Reshaping a minibinder against a Rhizobiaceae JAB domain-containing protein

The starting design is an 88-residue helical minibinder that lays its fourth helix across strands of the target, a JAB domain-containing protein from Rhizobiaceae.

Target sequence, possibly one domain of the protein: MDNIVLEWQPAKFVLIHLDCLKKMSRYTRGSERDREAGGIFLGNYRGLHTEITAITEPLPLDRRGRFVFDRNDPGHHQAARSAWTRSGRTTTFTGEWHTHPEDVPFPSSVDLGTWAELVKKSVDPLTFIILGWRSNWYGVGHGGRIYPARPVS

Starting binder: MATRRQRAYEDKRDLVFSFLRDGGGPDDPEARRRLREAIRTLGRMTSDPELQRRADRALRALDKDPPDTRKVYVQALKFAAAASRFRR

Predicted structure:
């Protein structure tokens, strides 16, 4: 098992560290699989590319249910601020993830609406992942648009 | 001595990131030569098997004729990710 590289436009990539993938996948299995989980992505921008190096995971004040994950706990934002400071202003918020308790996920209108607001506020591409039980949906938001992305490695 | 070695390592790593950032691409023979040398040097500056394996893969992608631009970018990204964990 290796880091994954996504392509979302010609020669525009996102690299996701394997440990991030492993952490997220835990929420699609066992007793966790029937509630949505989620968090943010932390990472670095490498010119046209994003390197995702860490995630946050569900925290006590988050709202979780079968059809909802609201990232209410301030720990997510605090993790991003800490990463920024500790890295000398290189590691930052690079997107978000959540799970759908279903085999093949697809973003809802609520997901797309939430992501559109994030993309409006960011000059950098934002990576979005929805994990299902059998497959994942990948996308990148940039310039007011959400692009589907696909694994190329 | 460790500071000087770490700076040399970071300079070579930054050359790889500059290639990725600037989009010069594997179509430019001079950019390819510089990228090749930076990757080879970084692979030799560490004993980490993963970085050495990544260096080998990236070098093979760069040596294709004609080069596969997508494969070069993918392998260079994976190499750069591996190289980043040795910044100290």
């Amino acid at each position: 098992m290796d880091n994954i590289v996504l392509e979302w436009q010609p020669a525009k990539f996102v690299l996701i560290h394997l440990d991030c993938l492993k952490k997220m996948s835990r929420y699609t299995r066992g007793s966790e699989r029937d509630r949505e989980a989620g968090g943010i992505f932390l990472g670095n921008y490498r010119g046209l590319h994003t390197e995702i190096t860490a995630i946050t995971e569900p925290l006590p004040l988050d709202r979780r249910g079968r059809f909802v994950f609201d990232r209410n706990d301030p720990g997510h934002h605090q993790a991003a601020r800490s990463a920024w400071t500790r890295s000398g202003r290189t590691t930052t918020f690079t997107g978000e993830w959540h799970t759908h308790p279903e085999d093949v996920p697809f973003p809802s209108s609520v997901d797309l609406g939430t992501w559109a607001e994030l993309v409006k506020k960011s000059v950098d591409p934002l990576t979005f992942i929805i994990l299902g039980w059998r497959s994942n949906w990948y996308g990148v938001g940039h310039g007011g648009r959400i692009y589907p992305a696909r694994p190329v490695s | 001595m460790a500071t000087r070695r770490q700076r040399a390592y970071e300079d070579k790593r930054d050359l790889v990131f500059s290639f990725l950032r600037d989009g010069g691409g594997p179509d430019d023979p001079e950019a390819r030569r510089r990228l090749r040398e930076a990757i080879r040097t970084l692979g030799r500056m560490t004993s980490d098997p993963e970085l050495q394996r990544r260096a080998d893969r990236a070098l093979r992608a760069l040596d294709k004729d004609p080069p596969d631009t997508r494969k070069v970018y993918v392998q260079a990204l994976k190499f750069a990710a591996a190289a980043s964990r040795f910044r100290r």

Along helix 4, the binder's Tyr73, Val74, Leu77 and Ala81 cover a mostly nonpolar patch formed by target Val5, Ala11, Phe13, Leu15 and His49. Salt bridges flank it, joining binder Arg70 to target Glu7, and binder Arg54 and Lys78 to target Asp2. To one side, the binder's Phe17 and Arg21 rest against target Arg46 and Gly47.

All structures here are models, and the effects on binding are estimates that no experiment has tested. Each step changes the template, meaning the best binder so far, and is compared with it.

The first step puts isoleucine in place of Leu20 and arginine in place of Ala81, and predicted affinity falls sharply. The variant cannot be placed reliably on the target. Ala81 sits against target Leu15, where a long, charged side chain probably fits poorly, though the loop change may contribute.

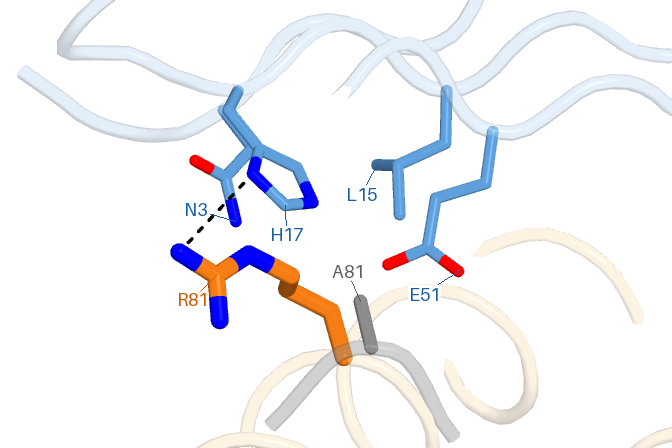
Arginine in place of Ala81 near target Asn3, Leu15, His17 and Glu51, with the old side chain gray, the new one orange and target residues blue. Here and below, any dashes link polar atoms that lie close in one sampled model; the discussion ignores those that don't recur across predictions.

With serine in place of Leu77, tryptophan in place of Lys78 and glutamine in place of Ser84, predicted affinity falls. No dependable binding mode emerges. Serine would offer little cover for target Phe13 and His49, and tryptophan cannot keep the salt bridge to target Asp2.

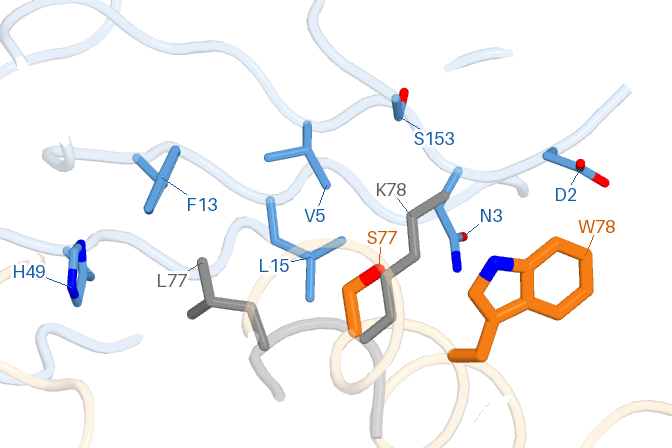
Tryptophan in place of Lys78 and serine in place of Leu77, near target Asp2, Val5, Phe13 and His49.

Next come glutamate in place of Phe17, tyrosine in place of Lys78 and arginine in place of Ala81. Predicted affinity falls steeply, and the binder's position becomes uncertain. Two bulky side chains facing target Leu15 may hold helix 4 off the strands.

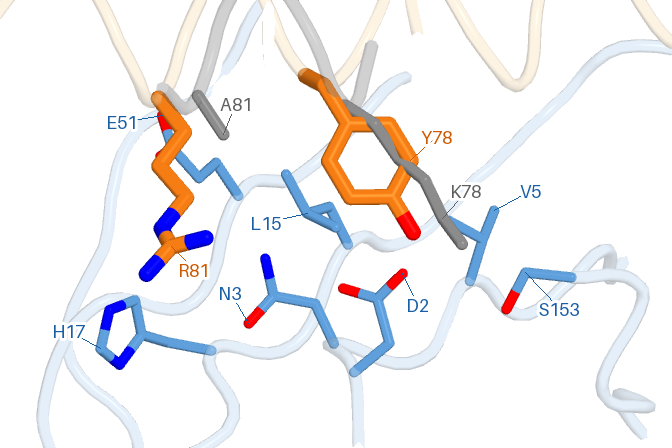
Tyrosine in place of Lys78 and arginine in place of Ala81, near target Asp2, Val5 and Leu15.

Tyrosine in place of Phe17, glutamate in place of Lys78 and threonine in place of Ala81 bring a large fall in predicted affinity. The modeled complex is too uncertain to read, but glutamate would face a like charge in target Asp2, and branched threonine could crowd target Leu15.

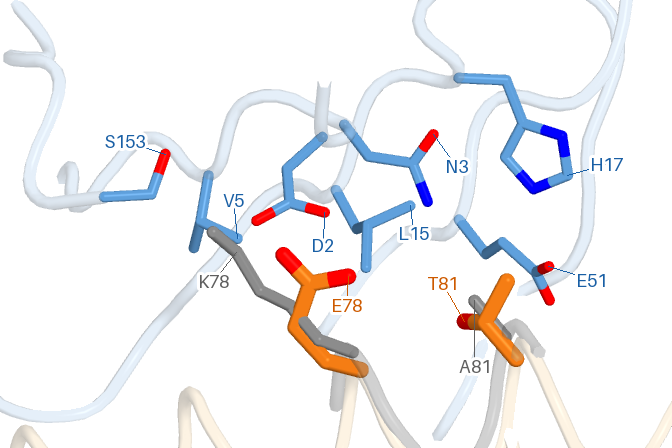
Glutamate in place of Lys78 and threonine in place of Ala81, beside target Asp2, Val5 and Leu15.

With methionine in place of Lys78 and glycine in place of Ala81, predicted affinity rises sharply. Met78 gives up the salt bridge to target Asp2 and lies against target Asn3, Ile4, Val5 and Ser153. Gly81 exchanges contact with target Leu15 for a backbone hydrogen bond to target Asn3. Elsewhere, binder Asp14 pairs with target Arg46 and binder Phe17 reaches Leu15, while Arg70 and Val74 on the binder lose some packing. A flexible nonpolar chain and less bulk a turn later may let the helix settle differently. Both changes enter the template, their contributions unseparated.

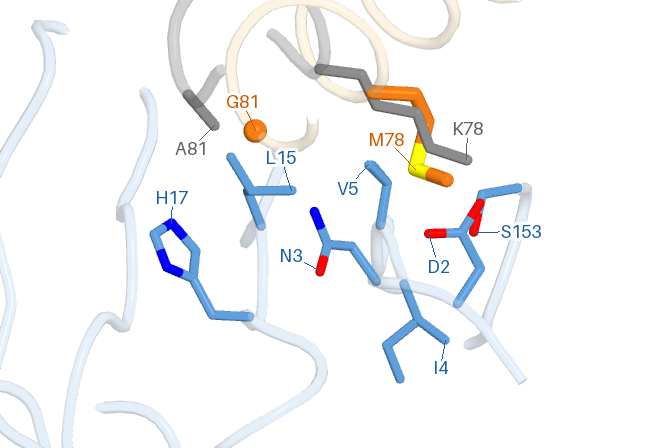
Methionine in place of Lys78 and glycine in place of Ala81, with target Asn3, Ile4, Val5, Leu15 and Ser153.

Glutamate in place of Asp11 comes with methionine in place of Tyr73, and predicted affinity rises. Neither side chain at binder position 11 engages the target steadily. Met73 keeps tyrosine's contacts with target Phe13 and His49 but leaves Ala11. It may fit that surface more easily, although the contacts do not explain the gain. Both changes carry forward.

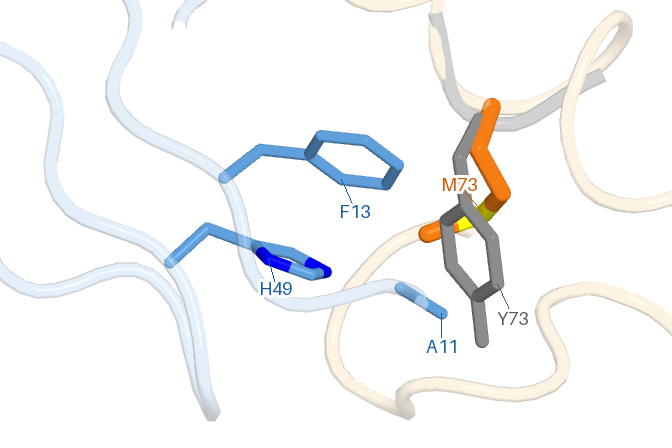
Methionine in place of Tyr73, beside target Ala11, Phe13 and His49.

Given histidine in place of Phe17 and lysine in place of Val74, predicted affinity falls a long way. His17 keeps target Arg46 and hydrogen-bonds to His49, but loses Leu15 and Glu51. Lys74 bonds to the backbone of target Val152 and abandons Phe13. The new polar contacts seem a poor return for the lost nonpolar packing.

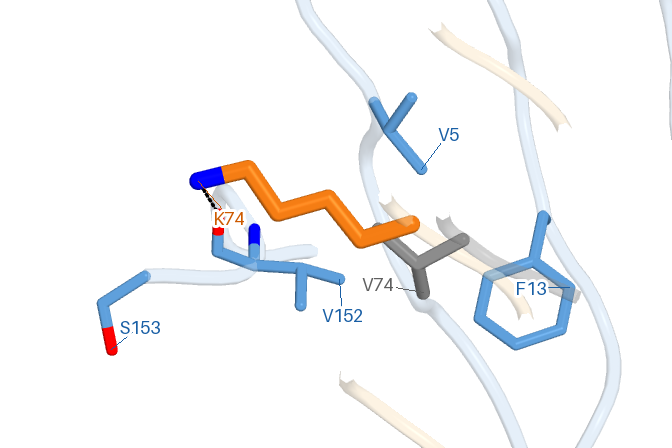
Lysine in place of Val74, among target Val5, Phe13, Val152 and Ser153.

The next step puts glutamate in place of each of Arg21, Lys71 and Arg85. Predicted affinity falls heavily. Glu21 touches target Arg46 and Gly47 but lacks the template's backbone hydrogen bond to target Leu48. Glu85 finds no steady partner here, whereas arginine engages target Asp2 and Asn3. Binder position 71 has no lasting contact either way.

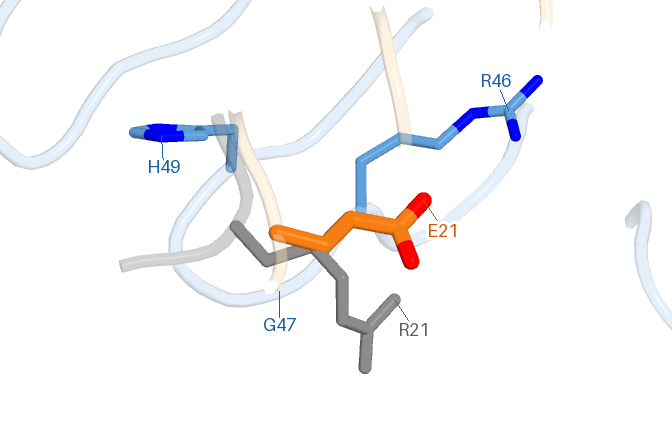
Glutamate in place of Arg21, near target Arg46, Gly47 and His49.

With glutamate in place of only Arg21 and Lys71, predicted affinity again falls heavily, so the loss does not require changing Arg85. The backbone bond to target Leu48 disappears once more, as does the one from binder Gly81 to target Asn3. This suggests position 21 matters, though a charge effect from Glu71 remains possible.

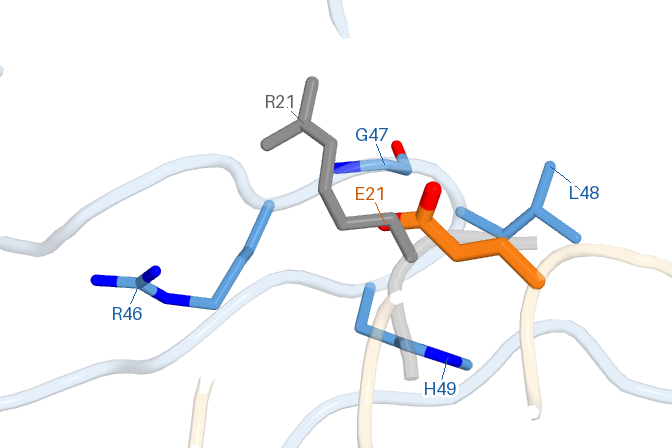
Glutamate in place of Arg21, alongside target Arg46, Gly47, Leu48 and His49.

Glutamine in place of Arg21 and leucine in place of Arg85 produce a steep fall in predicted affinity. Gln21 shifts to target Arg46, leaving Gly47 and Leu48, so the backbone bond is lost even without a negative charge. Leu85 meets target His17 but cannot replace arginine's polar links to Asp2 and Asn3.

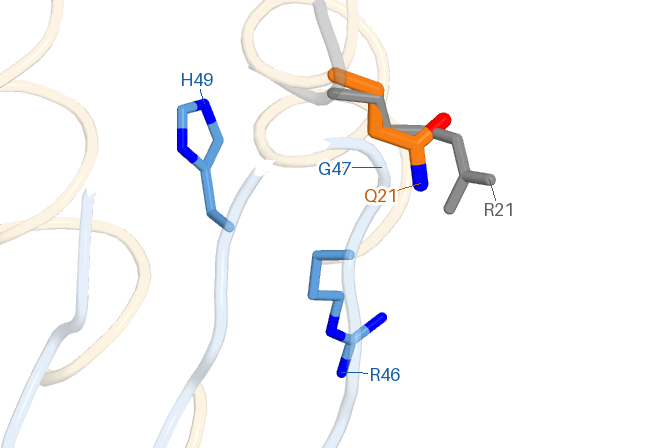
Glutamine in place of Arg21, with target Arg46, Gly47 and His49.

When phenylalanine goes in place of both Arg21 and Leu77, predicted affinity falls sharply. Phe77 adds target Leu15 and Glu51 to its contacts, but binder Phe17 loses Leu15, perhaps through competition for space. Phe21 leans on target Arg46 and His49, and the binder's loop loses its backbone bonds to target Leu48 and His49.

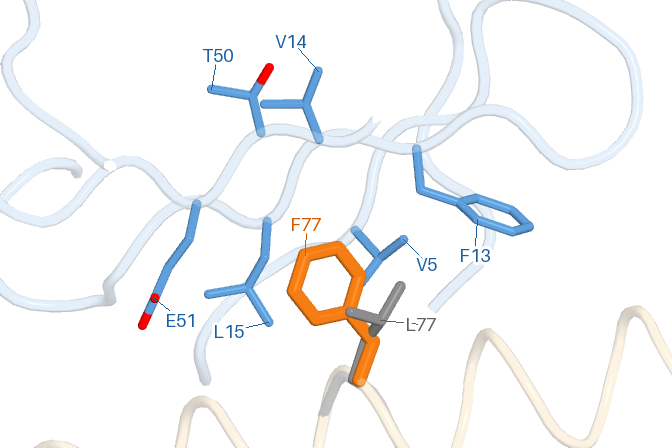
Phenylalanine in place of Leu77, near target Val5, Phe13, Leu15 and Glu51.

Tyrosine in place of Asp22 is paired with lysine in place of Arg85, and predicted affinity falls. Binder position 22 only grazes target Leu48 and His49, before and after. Lys85 keeps the hydrogen bond to target Asn3 but misses the salt bridge to Asp2, which may account for the loss, since no new contact compensates.

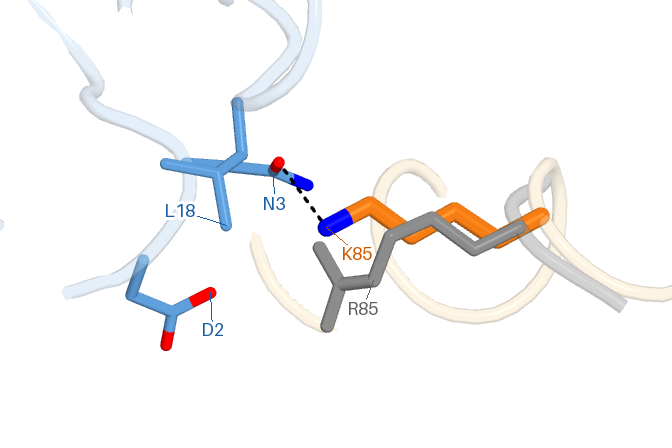
Lysine in place of Arg85, beside target Asp2, Asn3 and Leu18.

With tryptophan in place of Phe17 and glutamine in place of Arg70, predicted affinity falls. Trp17 has the same partners as phenylalanine, but the salt bridge from binder Asp14 to target Arg46 disappears. Gln70 avoids the like charge of target Arg150 and touches Phe13, yet holds Glu7 by only a hydrogen bond. The lost charge pairing plausibly outweighs those gains.

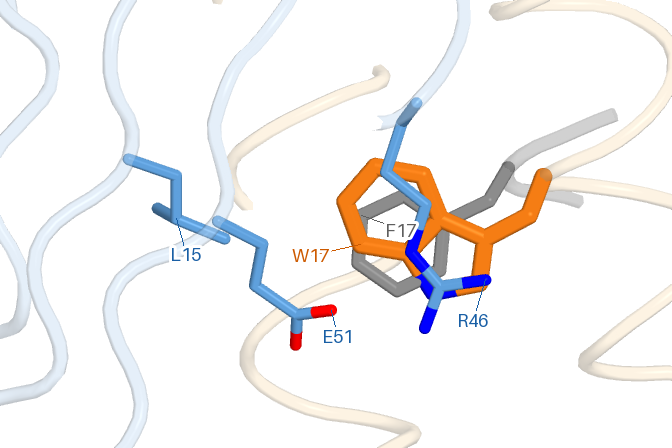
Tryptophan in place of Phe17, against target Leu15, Arg46 and Glu51.

Glutamine in place of Met78 and asparagine in place of Ala82 give a large fall in predicted affinity. Gln78 bonds to the backbone of target Asn3 but loses Ile4 and Ser153, while Asn82 bonds to target Asp2. The binder's Gly81 and Arg85 both lose their hydrogen bonds to Asn3. This part of the surface appears to prefer methionine's nonpolar chain.

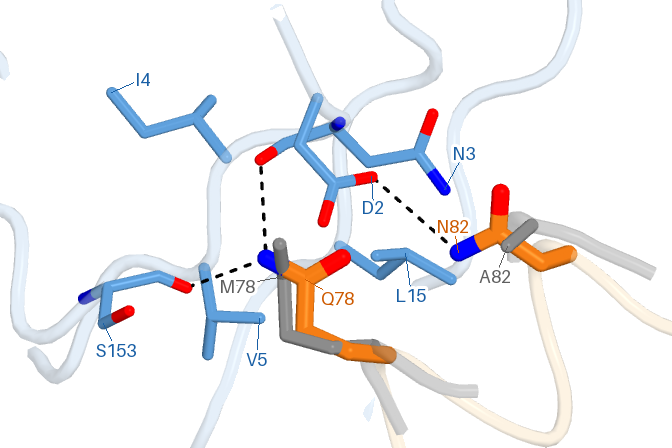
Glutamine in place of Met78 and asparagine in place of Ala82, near target Asp2, Asn3, Ile4, Val5 and Ser153.

Another step combines glutamate in place of Arg21 with alanine in place of Gly81. Predicted affinity falls steeply. Glu21 now forms a salt bridge with target Arg46, but again lacks the bond to Leu48. Ala81 touches target Asn3 and Leu15 without glycine's backbone bond. Because Glu21 accompanies large losses elsewhere, the cost of the methyl group itself is unclear.

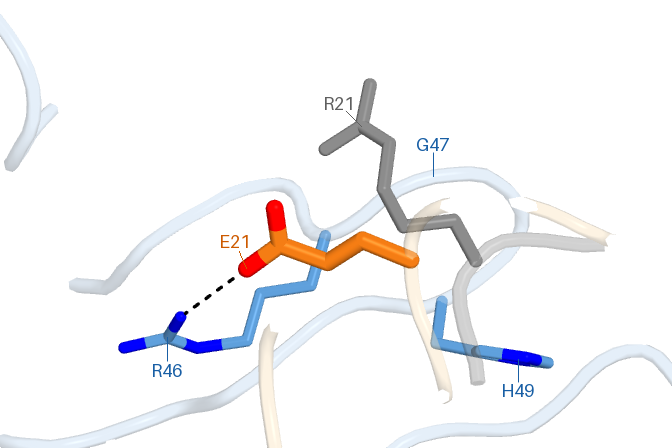
Glutamate in place of Arg21, next to target Arg46, Gly47 and His49.

With alanine in place of Asp27, valine in place of Gly43 and glutamate in place of Arg85, predicted affinity rises. Binder positions 27 and 43 make no steady contact, though they could influence the fold. Glu85 gives up target Asp2, keeps a hydrogen bond to Asn3, rests against His17 and Leu18, and bonds to the backbone of Leu18 and Asp19. Those two lie at the start of a target helix, where exposed amides would suit a carboxylate. Binder Gly81 loses its bond to Asn3. Glu85 finds no such site alongside Glu21 and Glu71, so its role seems to depend on context. All three changes join the template.

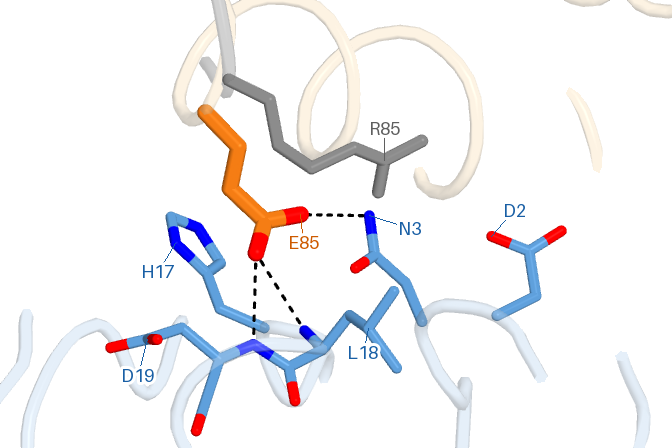
Glutamate in place of Arg85, with target Asp2, Asn3, His17, Leu18 and Asp19.

Asparagine in place of Phe17 comes with leucine in place of Gly81, and predicted affinity falls sharply. The binder no longer has a well-defined placement. Asparagine would forfeit the ring's packing against target Leu15, Arg46 and Glu51, and leucine probably needs more room than the helix leaves.

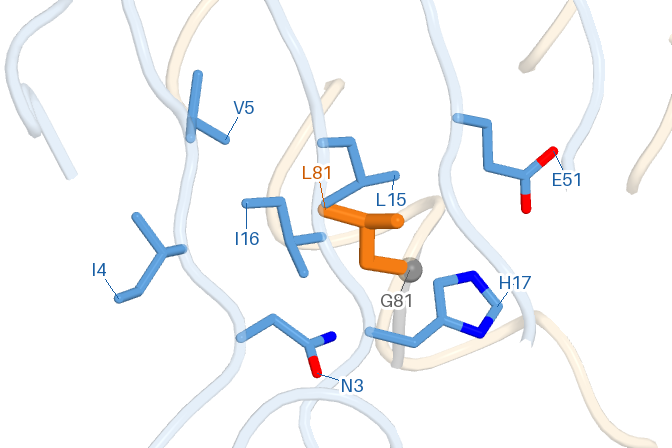
Leucine in place of Gly81, laid onto the template's pose, near target Asn3, Val5, Leu15 and His17.

Leucine in place of Arg13 and glutamine in place of Leu20 bring a large fall in predicted affinity. Leu13 removes a like charge near target Arg46, but binder Arg87 now approaches it. Gln20 hydrogen-bonds to target His49, while the binder's Arg21 and Asp22 lose their backbone bonds to target Leu48 and His49. A disturbed loop is the likely explanation.

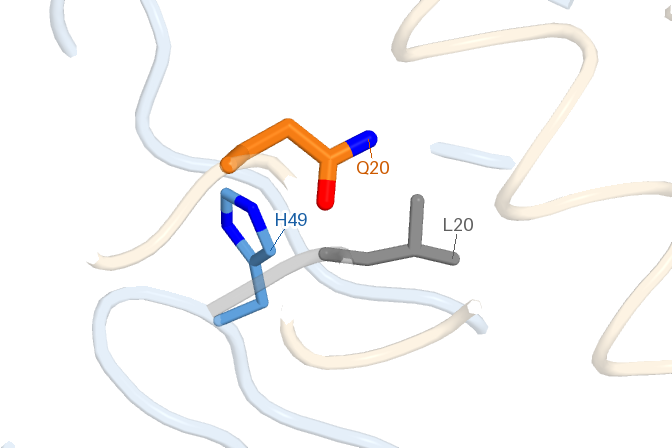
Glutamine in place of Leu20, beside target His49.

The best design overall carries Glu11, Ala27, Val43, Met73, Met78, Gly81 and Glu85. Its predicted affinity is far above that of the start, and its interface is modeled with confidence.

Final binder: MATRRQRAYEEKRDLVFSFLRDGGGPADPEARRRLREAIRTLVRMTSDPELQRRADRALRALDKDPPDTRKVMVQALMFAGAASEFRR

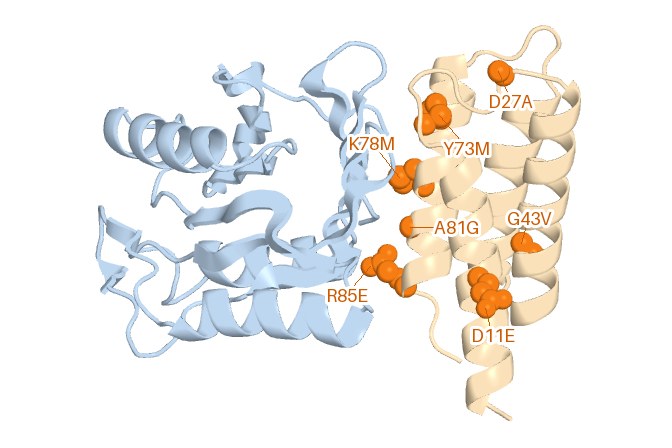
The final complex, with the target pale blue, the binder pale orange and side chains that differ from the start as orange spheres.

The predictions favor a binder with a nonpolar face on helix 4: Met73, Val74 and Leu77 around target Phe13, and Met78 against target Asn3, Val5 and Ser153. They favor glycine at binder position 81 and, in the final setting, glutamate at 85 to meet the backbone of target Leu18 and Asp19. Alongside, binder Phe17 supplies a ring for target Leu15 and Arg46, and the binder's Leu20, Arg21 and Asp22 hold target Leu48 and His49 through backbone bonds. Binder Asp14, Arg54 and Arg70 complement target Arg46, Asp2 and Glu7, respectively.

On the binder, the predictions argue against bulk at 81, polar or aromatic replacements at 77 and 78, lysine at 74, and replacing Phe17, Leu20 or Arg21. Since the changes come in groups, each preference is an inference, but new polar contacts repeatedly fail to make up for lost nonpolar packing or the loop's lost backbone bonds.